# Reading a nanobody interface, substitution by substitution

The target is a bacterial nucleotidyltransferase domain-containing protein.

Target sequence: MDDTYIYSLAEEIKRKFNPEKIILFGSYAYGTPGEDSDIDLLVIMDTDLSVKEQAFLIRRELNSSIPIDILVKTPGEIEERFKLGDFFIKKIIEKGIVL

Starting nanobody binder, numbered sequentially along its chain: EVQLVESGGGVVQPGGSLRLSCAASGSIYRINLMAWYRQAPGKQRELVALIFLGTLIISADSVKGRFTISRVNAKDTVYLQMNSLRPEDTALYYCYMVTQNGLIPSDYWGQGTLVTVSS

Here is the predicted structure of the unmutated complex.
């Protein structure tokens, strides 16, 4: 794992979009990444765009030699999904790496 | 090498109050998540409340309005203020924390503190 590269991606997102939090999940956080593995980032932020549009804008602004998967959720969505027992969201919150 | 020390459990009458505390000790670390879980006899362990990164608070619907999770900013201590206690709140209450050293996360459970609500 190239920790310096992951931190640089997070710092670029922080600088350009000022999110509440950025959390690394997936194989780079809890698994063994393969050569074709995406870097999976959850970006928690408020936005006037749809979360999908916000994710697209963030990905467009990044220069990366490794594929990046950006997931945007608002703080309210995180709370709601967690309370509904969404295992995917719960794992990210409990086991992800905060950048 | 983080250790969680819980206190504040006990026996209380219905309608009463208790305050649980949990202090983390050990190596320098960043605490991402502080939580209380509970497990009643014959039931699965369930989330009571959590604080994620000091700002996001999530509480179970069954305790909303009655229990309040909080932390002390200068200390690695989390509290659970439990008001309007009911017999169904009887359970072993566990402190849970997730820490992060660089990019290496670790999680820790306390041994539990018993809360009994009975007349």
């Amino acid at each position: 794992m190239d920790d310096t590269y992951i931190y640089s991606l997070a710092e670029e997102i922080k600088r350009k979009f000022n999110p509440e939090k950025i959390i690394l999940f997936g194989s780079y956080a809890y698994g063994t990444p393969g050569e074709d593995s995406d870097i999976d980032l959850l970006v928690i932020m408020d936005t006037d765009l749809s979360v999908k549009e916000q994710a697209f804008l963030i990905r467009r602004e990044l220069n990366s030699s490794i594929p990046i998967d950006i997931l945007v959720k608002t703080p309210g969505e995180i709370e709601e999904r967690f309370k509904l027992g969404d295992f995917f969201i719960k794992k990210i919150i409990e086991k992800g790496i905060v950048l | 090498e983080v250790q969680l020390v819980e206190s504040g459990g006990g026996v209380v009458q219905p309608g009463g109050s208790l305050r649980l505390s949990c202090a983390a000790s050990g190596s320098i670390y960043r605490i991402n998540l502080m939580a209380w879980y509970r497990q009643a006899p014959g039931k699965q362990r369930e989330l009571v409340a959590l604080i994620f990164l000091g700002t996001l608070i999530i509480s179970a619907d069954s305790v909303k309005g009655r229990f309040t999770i909080s932390r002390v900013n200068a200390k690695d201590t989390v509290y659970l203020q439990m008001n309007s206690l009911r017999p169904e709140d009887t359970a072993l209450y566990y402190c849970y924390m997730v820490t992060q050293n660089g990019l290496i996360p670790s999680d820790y459970w306390g041994q539990g503190t018993l809360v009994t609500v009975s007349s």

All structures here are modelled, and every binding outcome is a prediction drawn from them rather than a measurement.

## Trial 1

In the binder's CDR1, R30 packs against target V98 and hydrogen-bonds to its backbone, while L53 in CDR2 touches target K21 and V98. How does R30F+L53Q affect predicted affinity?

Predicted affinity decreases, so the starting sequence remains the working design. Q53 keeps both neighbours, but F30 has no lasting contact. Phenylalanine cannot supply arginine's hydrogen bond, although either substitution could be responsible.

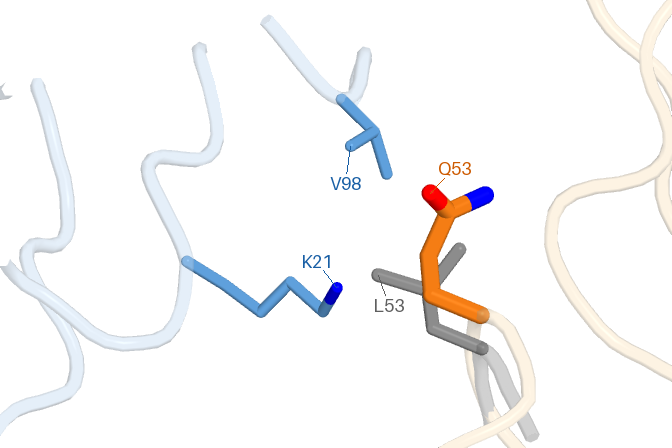
L53Q beside target K21 and V98, with the old side chain gray, the new one orange and target residues blue. In every panel, a dashed line is a polar contact in that particular model; the text follows the consensus of the predictions, so the two can differ.

## Trial 2

Binder F52, in CDR2, rests on target I23, I93 and V98. Imagine a version differing only by F52W: how would its predicted affinity compare?

It is predicted to be higher, and F52W enters the working design. W52 reaches target I23, I44, I78, I92 and I93 and hydrogen-bonds to the I93 backbone. The larger ring probably fills this isoleucine-lined pocket better, outweighing the loss of the binder Y37 hydrogen bond to target E94 and the binder D107 salt bridge to target K95.

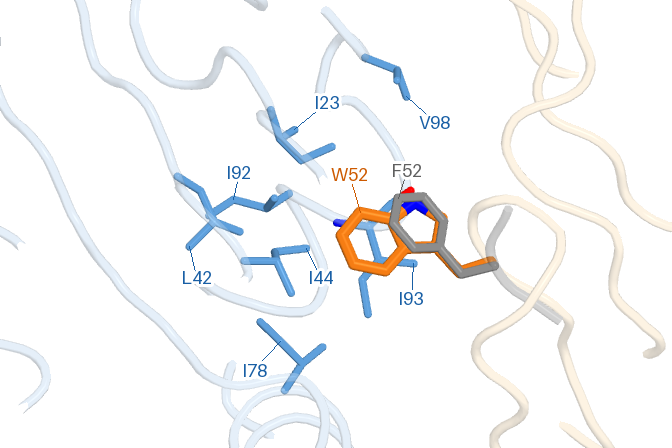
F52W among target I23, I44, I78, I92 and I93.

## Trial 3

Binder N32 (CDR1) touches target V98, and binder L103 (CDR3) lies against target D3, Y7 and I97. Could N32V+L103I give a tighter hold in the model?

No, the modelled hold is much looser. Both positions keep their partners and I103 adds target M1, but binder W52 loses target I78 and I92. Early-branching side chains may shift the loops and unsettle that pocket, though their separate effects are unknown.

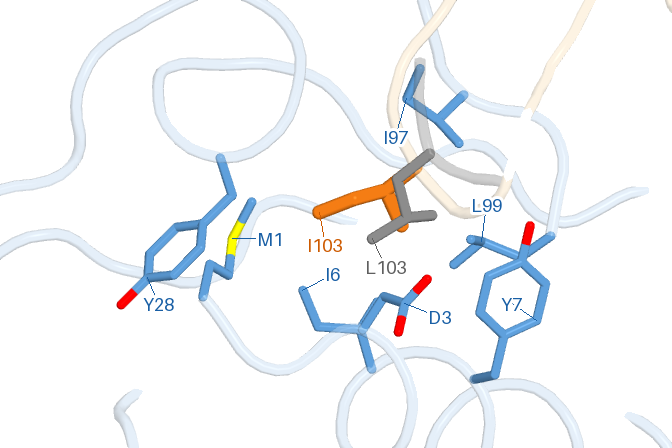
L103I near target M1, D3, Y7 and I97.

## Trial 4

Binder L103 still meets target D3, Y7 and I97. Does L103F sacrifice predicted binding strength?

No, predicted strength is about the same, and the working design keeps leucine. F103 adds target I6, L24 and L99 to the existing partners. This largely nonpolar patch appears to have room for a ring, but the extra contact brings no clear benefit.

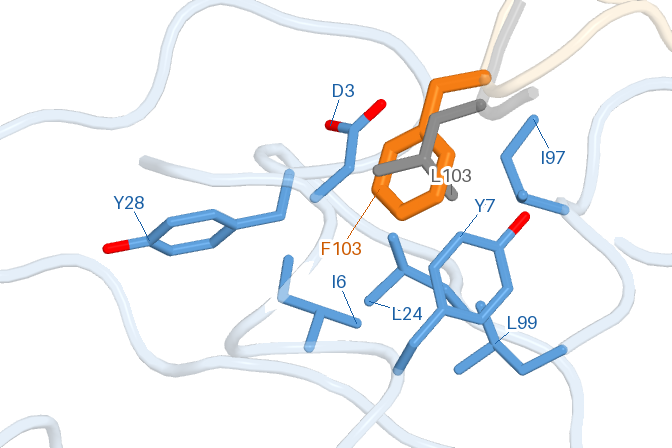
L103F with target D3, I6, Y7, L24, I97 and L99.

## Trial 5

Binder L33 (CDR1) touches target I93. In the binder's CDR2, L53 now meets target K21 and I23, and the S59 backbone hydrogen-bonds to target K83. Which is predicted to bind more strongly, L33Y+L53I+S59A or the working design?

The working design is predicted to be stronger. Y33 stays on target I93, I53 trades its packing for a backbone hydrogen bond to target K21, and A59 loses steady contact. Binder W52 also loses target I92 and its hydrogen bond, suggesting a disturbed pocket.

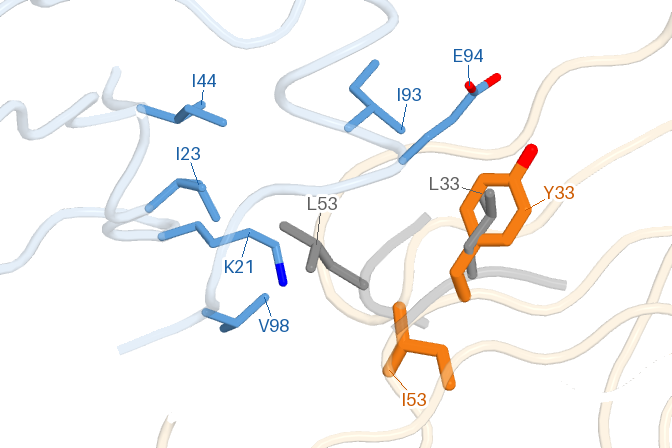
L53I and L33Y near target K21, I23 and I93.

## Trial 6

Binder L50, in CDR2, leans on target F82. What does L50V do to predicted affinity?

Predicted affinity falls sharply. V50 still touches target F82, but binder W52 gives up target I92 and its hydrogen bond to target I93, and now touches target K21. The shorter side chain probably changes how CDR2 sits, so a small substitution spreads to its neighbours.

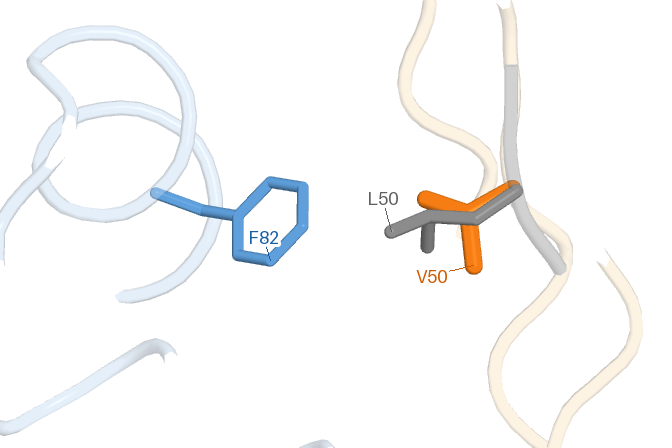
L50V against target F82.

## Trial 7

Binder L53 contacts target K21 and I23, and the backbone of binder G102 (CDR3) hydrogen-bonds to target Y7. How would a version with L53S+G102D compare in predicted affinity?

Its predicted affinity is lower. D102 preserves the backbone bond, while S53 exchanges its packing for a backbone bond to target K21. Binder W52 again loses target I92 and its hydrogen bond. Leucine may help seat the tryptophan, though the added charge could also matter.

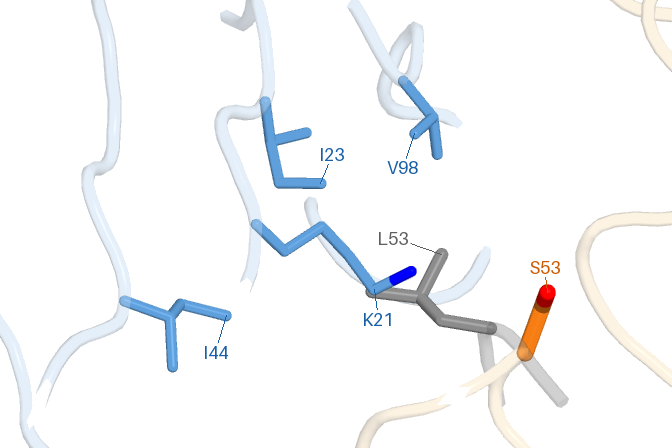
L53S near target K21 and I23.

## Trial 8

Binder L50 touches target F82. In the binder's CDR3, Y96 has no regular target partner, while Q100 lies along target I97 and V98 and hydrogen-bonds to the V98 backbone. Could L50F+Y96S+Q100K tighten the modelled hold?

No, the predicted hold is far looser. The model finds no reliable binding arrangement, so new contacts cannot be read and no single substitution can be blamed.

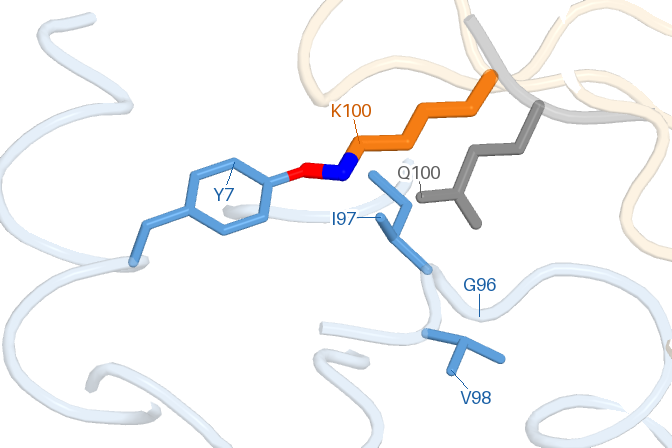
Q100K with target Y7, G96, I97 and V98.

## Trial 9

Binder Y96, at the base of CDR3, makes no sustained contact with the target. Does Y96V cost predicted binding strength?

Yes, predicted strength drops. V96 makes no sustained contact either, so the contacts offer no explanation. The tyrosine may support the binder's own loop structure.

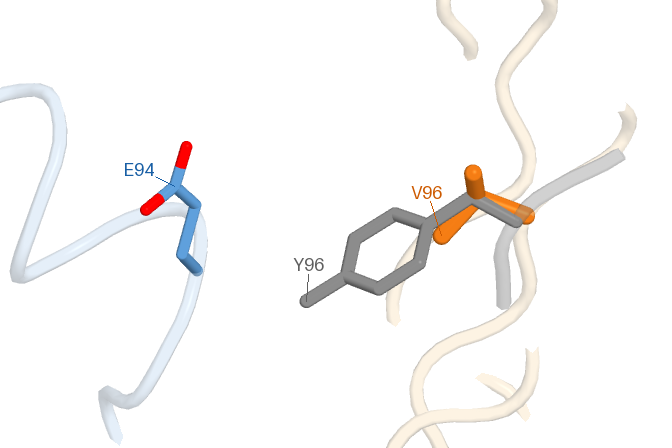
Y96V near target E94.

## Trial 10

Binder L33 sits against target I93. Which ranks higher for predicted binding, L33S or the working design?

The working design is predicted to bind more strongly. S33 only grazes target I93, binder L50 leaves target F82, and binder W52 loses its hydrogen bond. Small, polar serine probably leaves a gap where leucine supported a nonpolar cluster.

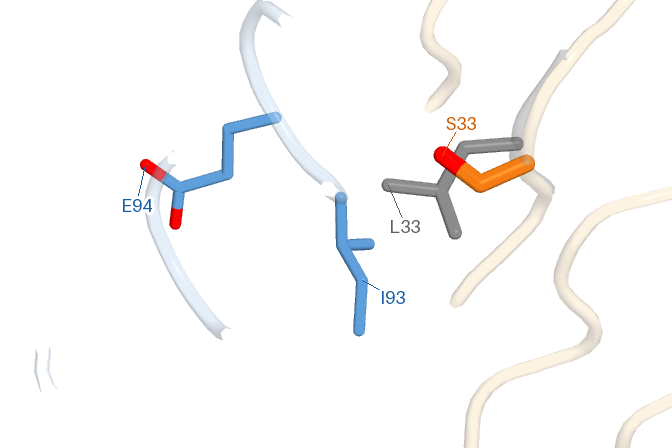
L33S beside target I93 and E94.

## Trial 11

Binder R30 and Q100 each hydrogen-bond to the backbone of target V98, and binder W52 fills the isoleucine pocket. What is the effect of R30W+W52Y+Q100W on predicted affinity?

Predicted affinity decreases greatly, and no trustworthy complex emerges. Replacing both hydrogen-bonding partners with bulky rings while reshaping the pocket residue may be too disruptive, but the effects cannot be separated.

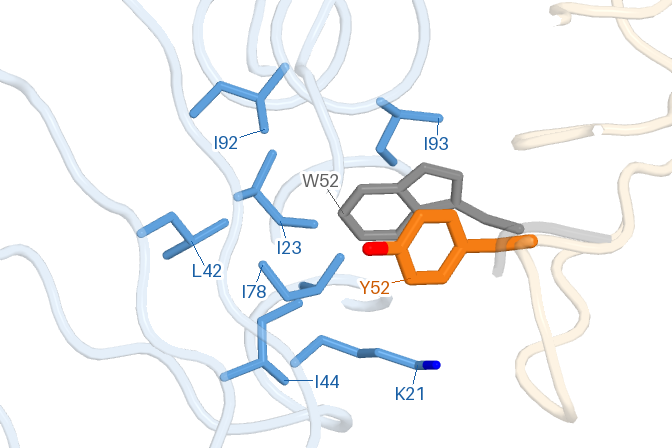
W52Y, overlaid on the working design's pose, among target I23, I44, I78, I92 and I93.

## Trial 12

Binder N32 touches target V98, while the binder's own V98, in CDR3, just brushes target E94. Imagine a version with N32Y+V98T: how would its predicted affinity compare?

It is predicted to be lower. Both new residues keep the old contacts, and binder Y37 even regains its hydrogen bond to target E94. These contacts do not account for the decline.

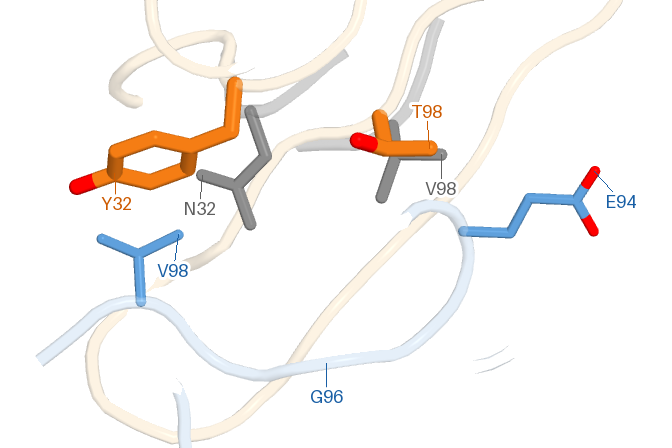
N32Y and V98T near target E94, G96 and V98.

## Trial 13

Binder Q100 packs along target I97 and V98, hydrogen-bonding to the latter's backbone. Could Q100R give a tighter predicted hold?

No, the predicted hold is much looser, and the model cannot place the binder with confidence. This substitution stands alone, so it singles out position 100. A neutral amide probably fits against this exposed backbone in a way that longer, charged arginine cannot.

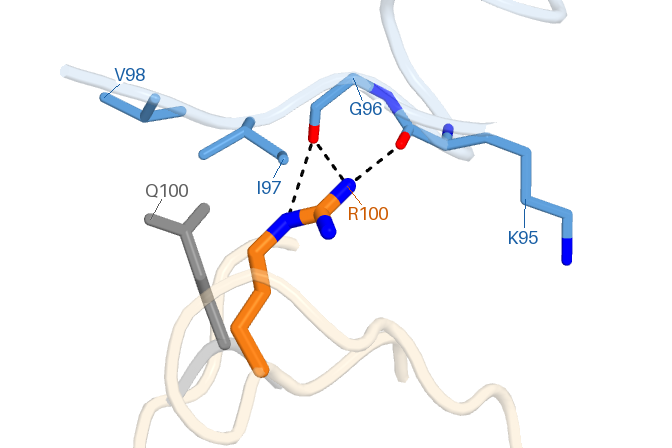
Q100R with target K95, G96, I97 and V98.

## Trial 14

Binder L56, in CDR2, covers target P75 and I78. Does L56N sacrifice binding strength in the model?

Yes, predicted strength falls steeply. N56 leaves both partners and merely skims target E20, while binder W52 loses target I92. A polar amide likely suits this nonpolar rim poorly, and the restored salt bridge from binder D107 to target K95 does not compensate.

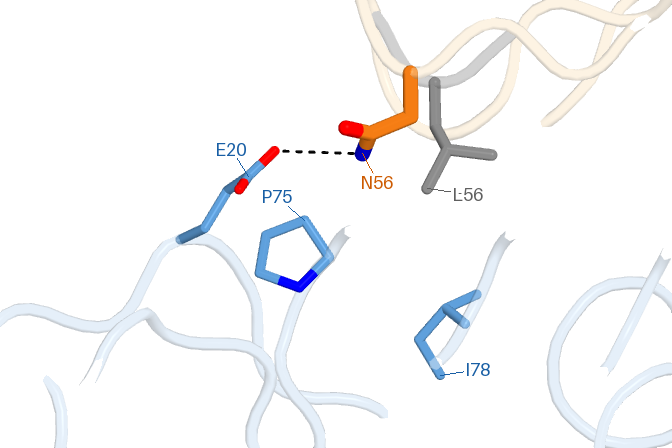
L56N near target E20, P75 and I78.

## Trial 15

Binder L56 touches target P75 and I78, and binder P105, in CDR3, touches target I97. Which is predicted to bind more strongly, L56I+P105L or the working design?

The variant is predicted to be stronger, and both substitutions carry forward. L105 reaches target K95 as well as I97, whereas I56 makes only faint contact with target I78. Leucine lying along the lysine's carbon chain could explain the gain, but neither substitution is tested alone.

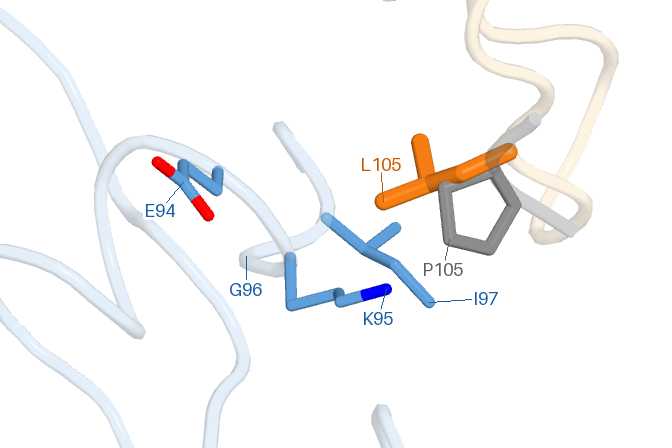
P105L beside target K95 and I97.

## Trial 16

Binder L33 meets target I93, binder I58 (CDR2) spans target E79, F82 and K83, and the backbone of binder G102 bonds to target Y7. How does L33F+I58F+G102W affect predicted affinity?

Predicted affinity drops heavily. F33 adds target E94, and W102 packs against target D3, T4 and Y7. However, F58 retains only target F82, and binder W52 loses target I92. Together the rings may push the binder out of its close fit.

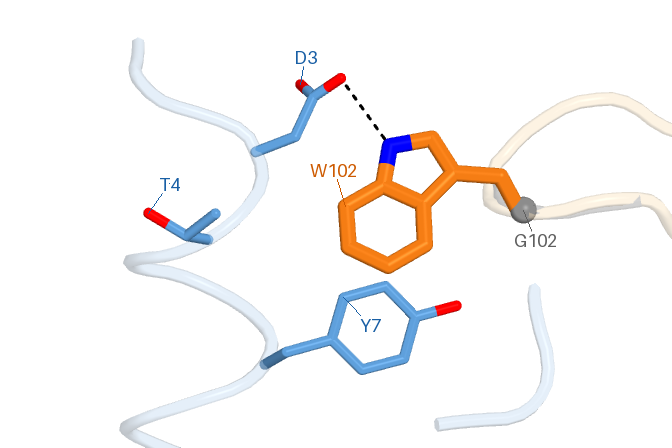
G102W with target D3, T4 and Y7.

## Trial 17

In the binder's CDR3, V98 brushes target E94, N101 has no steady partner, and L103 touches target D3, Y7 and I97. How would a version with V98I+N101R+L103F compare in predicted affinity?

Its predicted affinity is higher, and all three join the working design. Binder I98 packs properly against target E94, F103 adds target I6, L24 and L99, and R101 remains without a partner. Binder I56 picks up target I44, while binder W52 loses its hydrogen bond. L103F made little difference in trial 4, so the gain may come from the other substitutions or the combination.

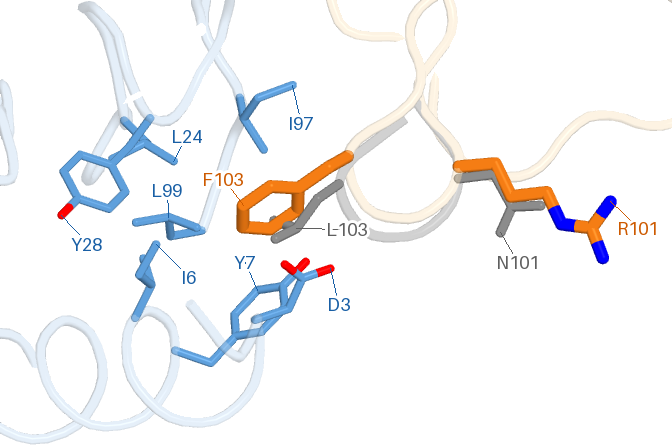
L103F and N101R, with target D3, I6, Y7, L24, I97 and L99.

## Trial 18

Binder R30 now packs against target V98, binder L33 against target I93, and binder I56 against target I44, P75 and I78. Could R30K+L33S+I56F tighten the predicted hold?

No, the modelled hold is looser. K30 hydrogen-bonds to the target V98 backbone and F56 adds target E79 and F82, but S33 scarcely reaches target I93. Binder framework residues L47 and D61 also lose target F82 and K83, respectively. L33S is a plausible contributor, given its predicted cost in trial 10.

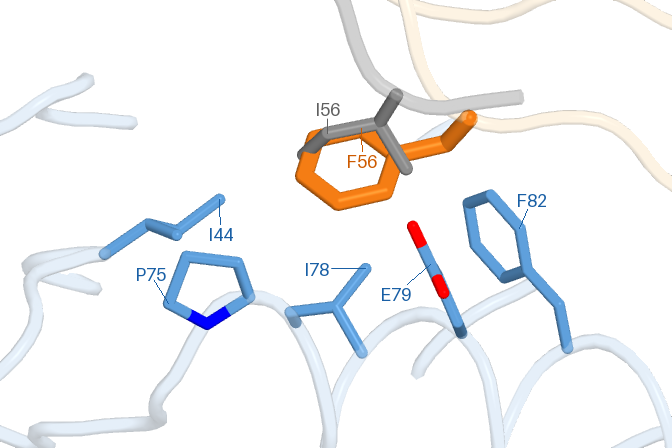
I56F among target I44, P75, I78, E79 and F82.

## Trial 19

Binder L53 touches target K21 and I23, binder I58 spans target E79, F82 and K83, and binder Q100 holds target I97 and V98. Does L53Y+I58L+Q100V sacrifice predicted strength?

Yes, the predicted loss is large. Y53 trades target I23 for target V98, L58 loses target K83, and V100 hardly reaches target I97. Valine cannot make glutamine's side-chain hydrogen bond, a likely contributor given the other results at position 100.

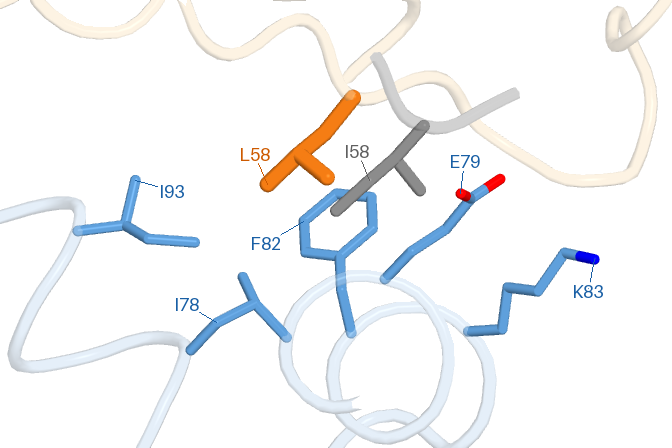
I58L near target E79, F82 and K83.

## What this target wants from a binder

The best design overall comes from trial 17 and carries F52W+L56I+V98I+N101R+L103F+P105L. It is predicted to bind far more strongly than the starting nanobody, with a confidently modelled interface.

Final sequence: EVQLVESGGGVVQPGGSLRLSCAASGSIYRINLMAWYRQAPGKQRELVALIWLGTIIISADSVKGRFTISRVNAKDTVYLQMNSLRPEDTALYYCYMITQRGFILSDYWGQGTLVTVSS

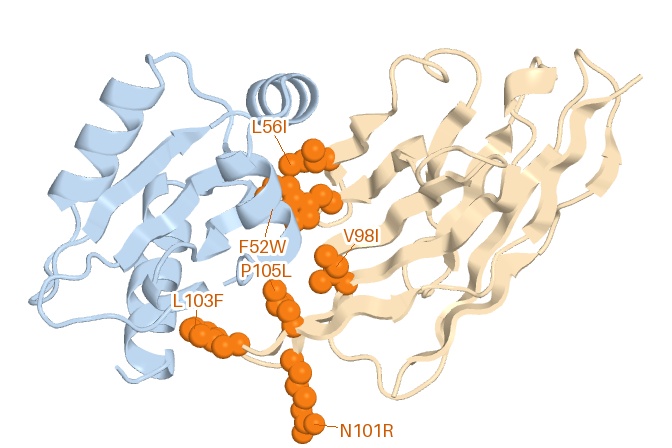
The final complex, with the target pale blue, the binder pale orange and side chains that differ from the start as orange spheres.

The predictions favor a nonpolar core built around binder W52, in the pocket formed by target I23, I44, I78, I92 and I93. Its packing seems to matter more than its hydrogen bond, which the final design lacks. Around it, they favor binder L33 on target I93, L50 on target F82, L53 on target K21 and I23, and I58 on target E79, F82 and K83. Binder position 56 suits leucine or isoleucine beside target P75 and I78. The evidence for binder L53 and I58 comes only from combined substitutions.

In the binder's CDR3, the predictions favor keeping Q100 against the target V98 backbone, since every variant replacing it fares far worse. Binder position 103 accepts leucine or phenylalanine by target Y7 and I97. Binder I98 and L105 add packing on target E94 and K95, though their individual contributions are unresolved.

The predictions argue against serine at binder position 33, valine at 50, asparagine at 56 and arginine at 100. They also favor retaining binder Y96, despite its lack of steady target contact. Extra contacts alone are a poor guide, particularly when they come at the expense of W52's packing.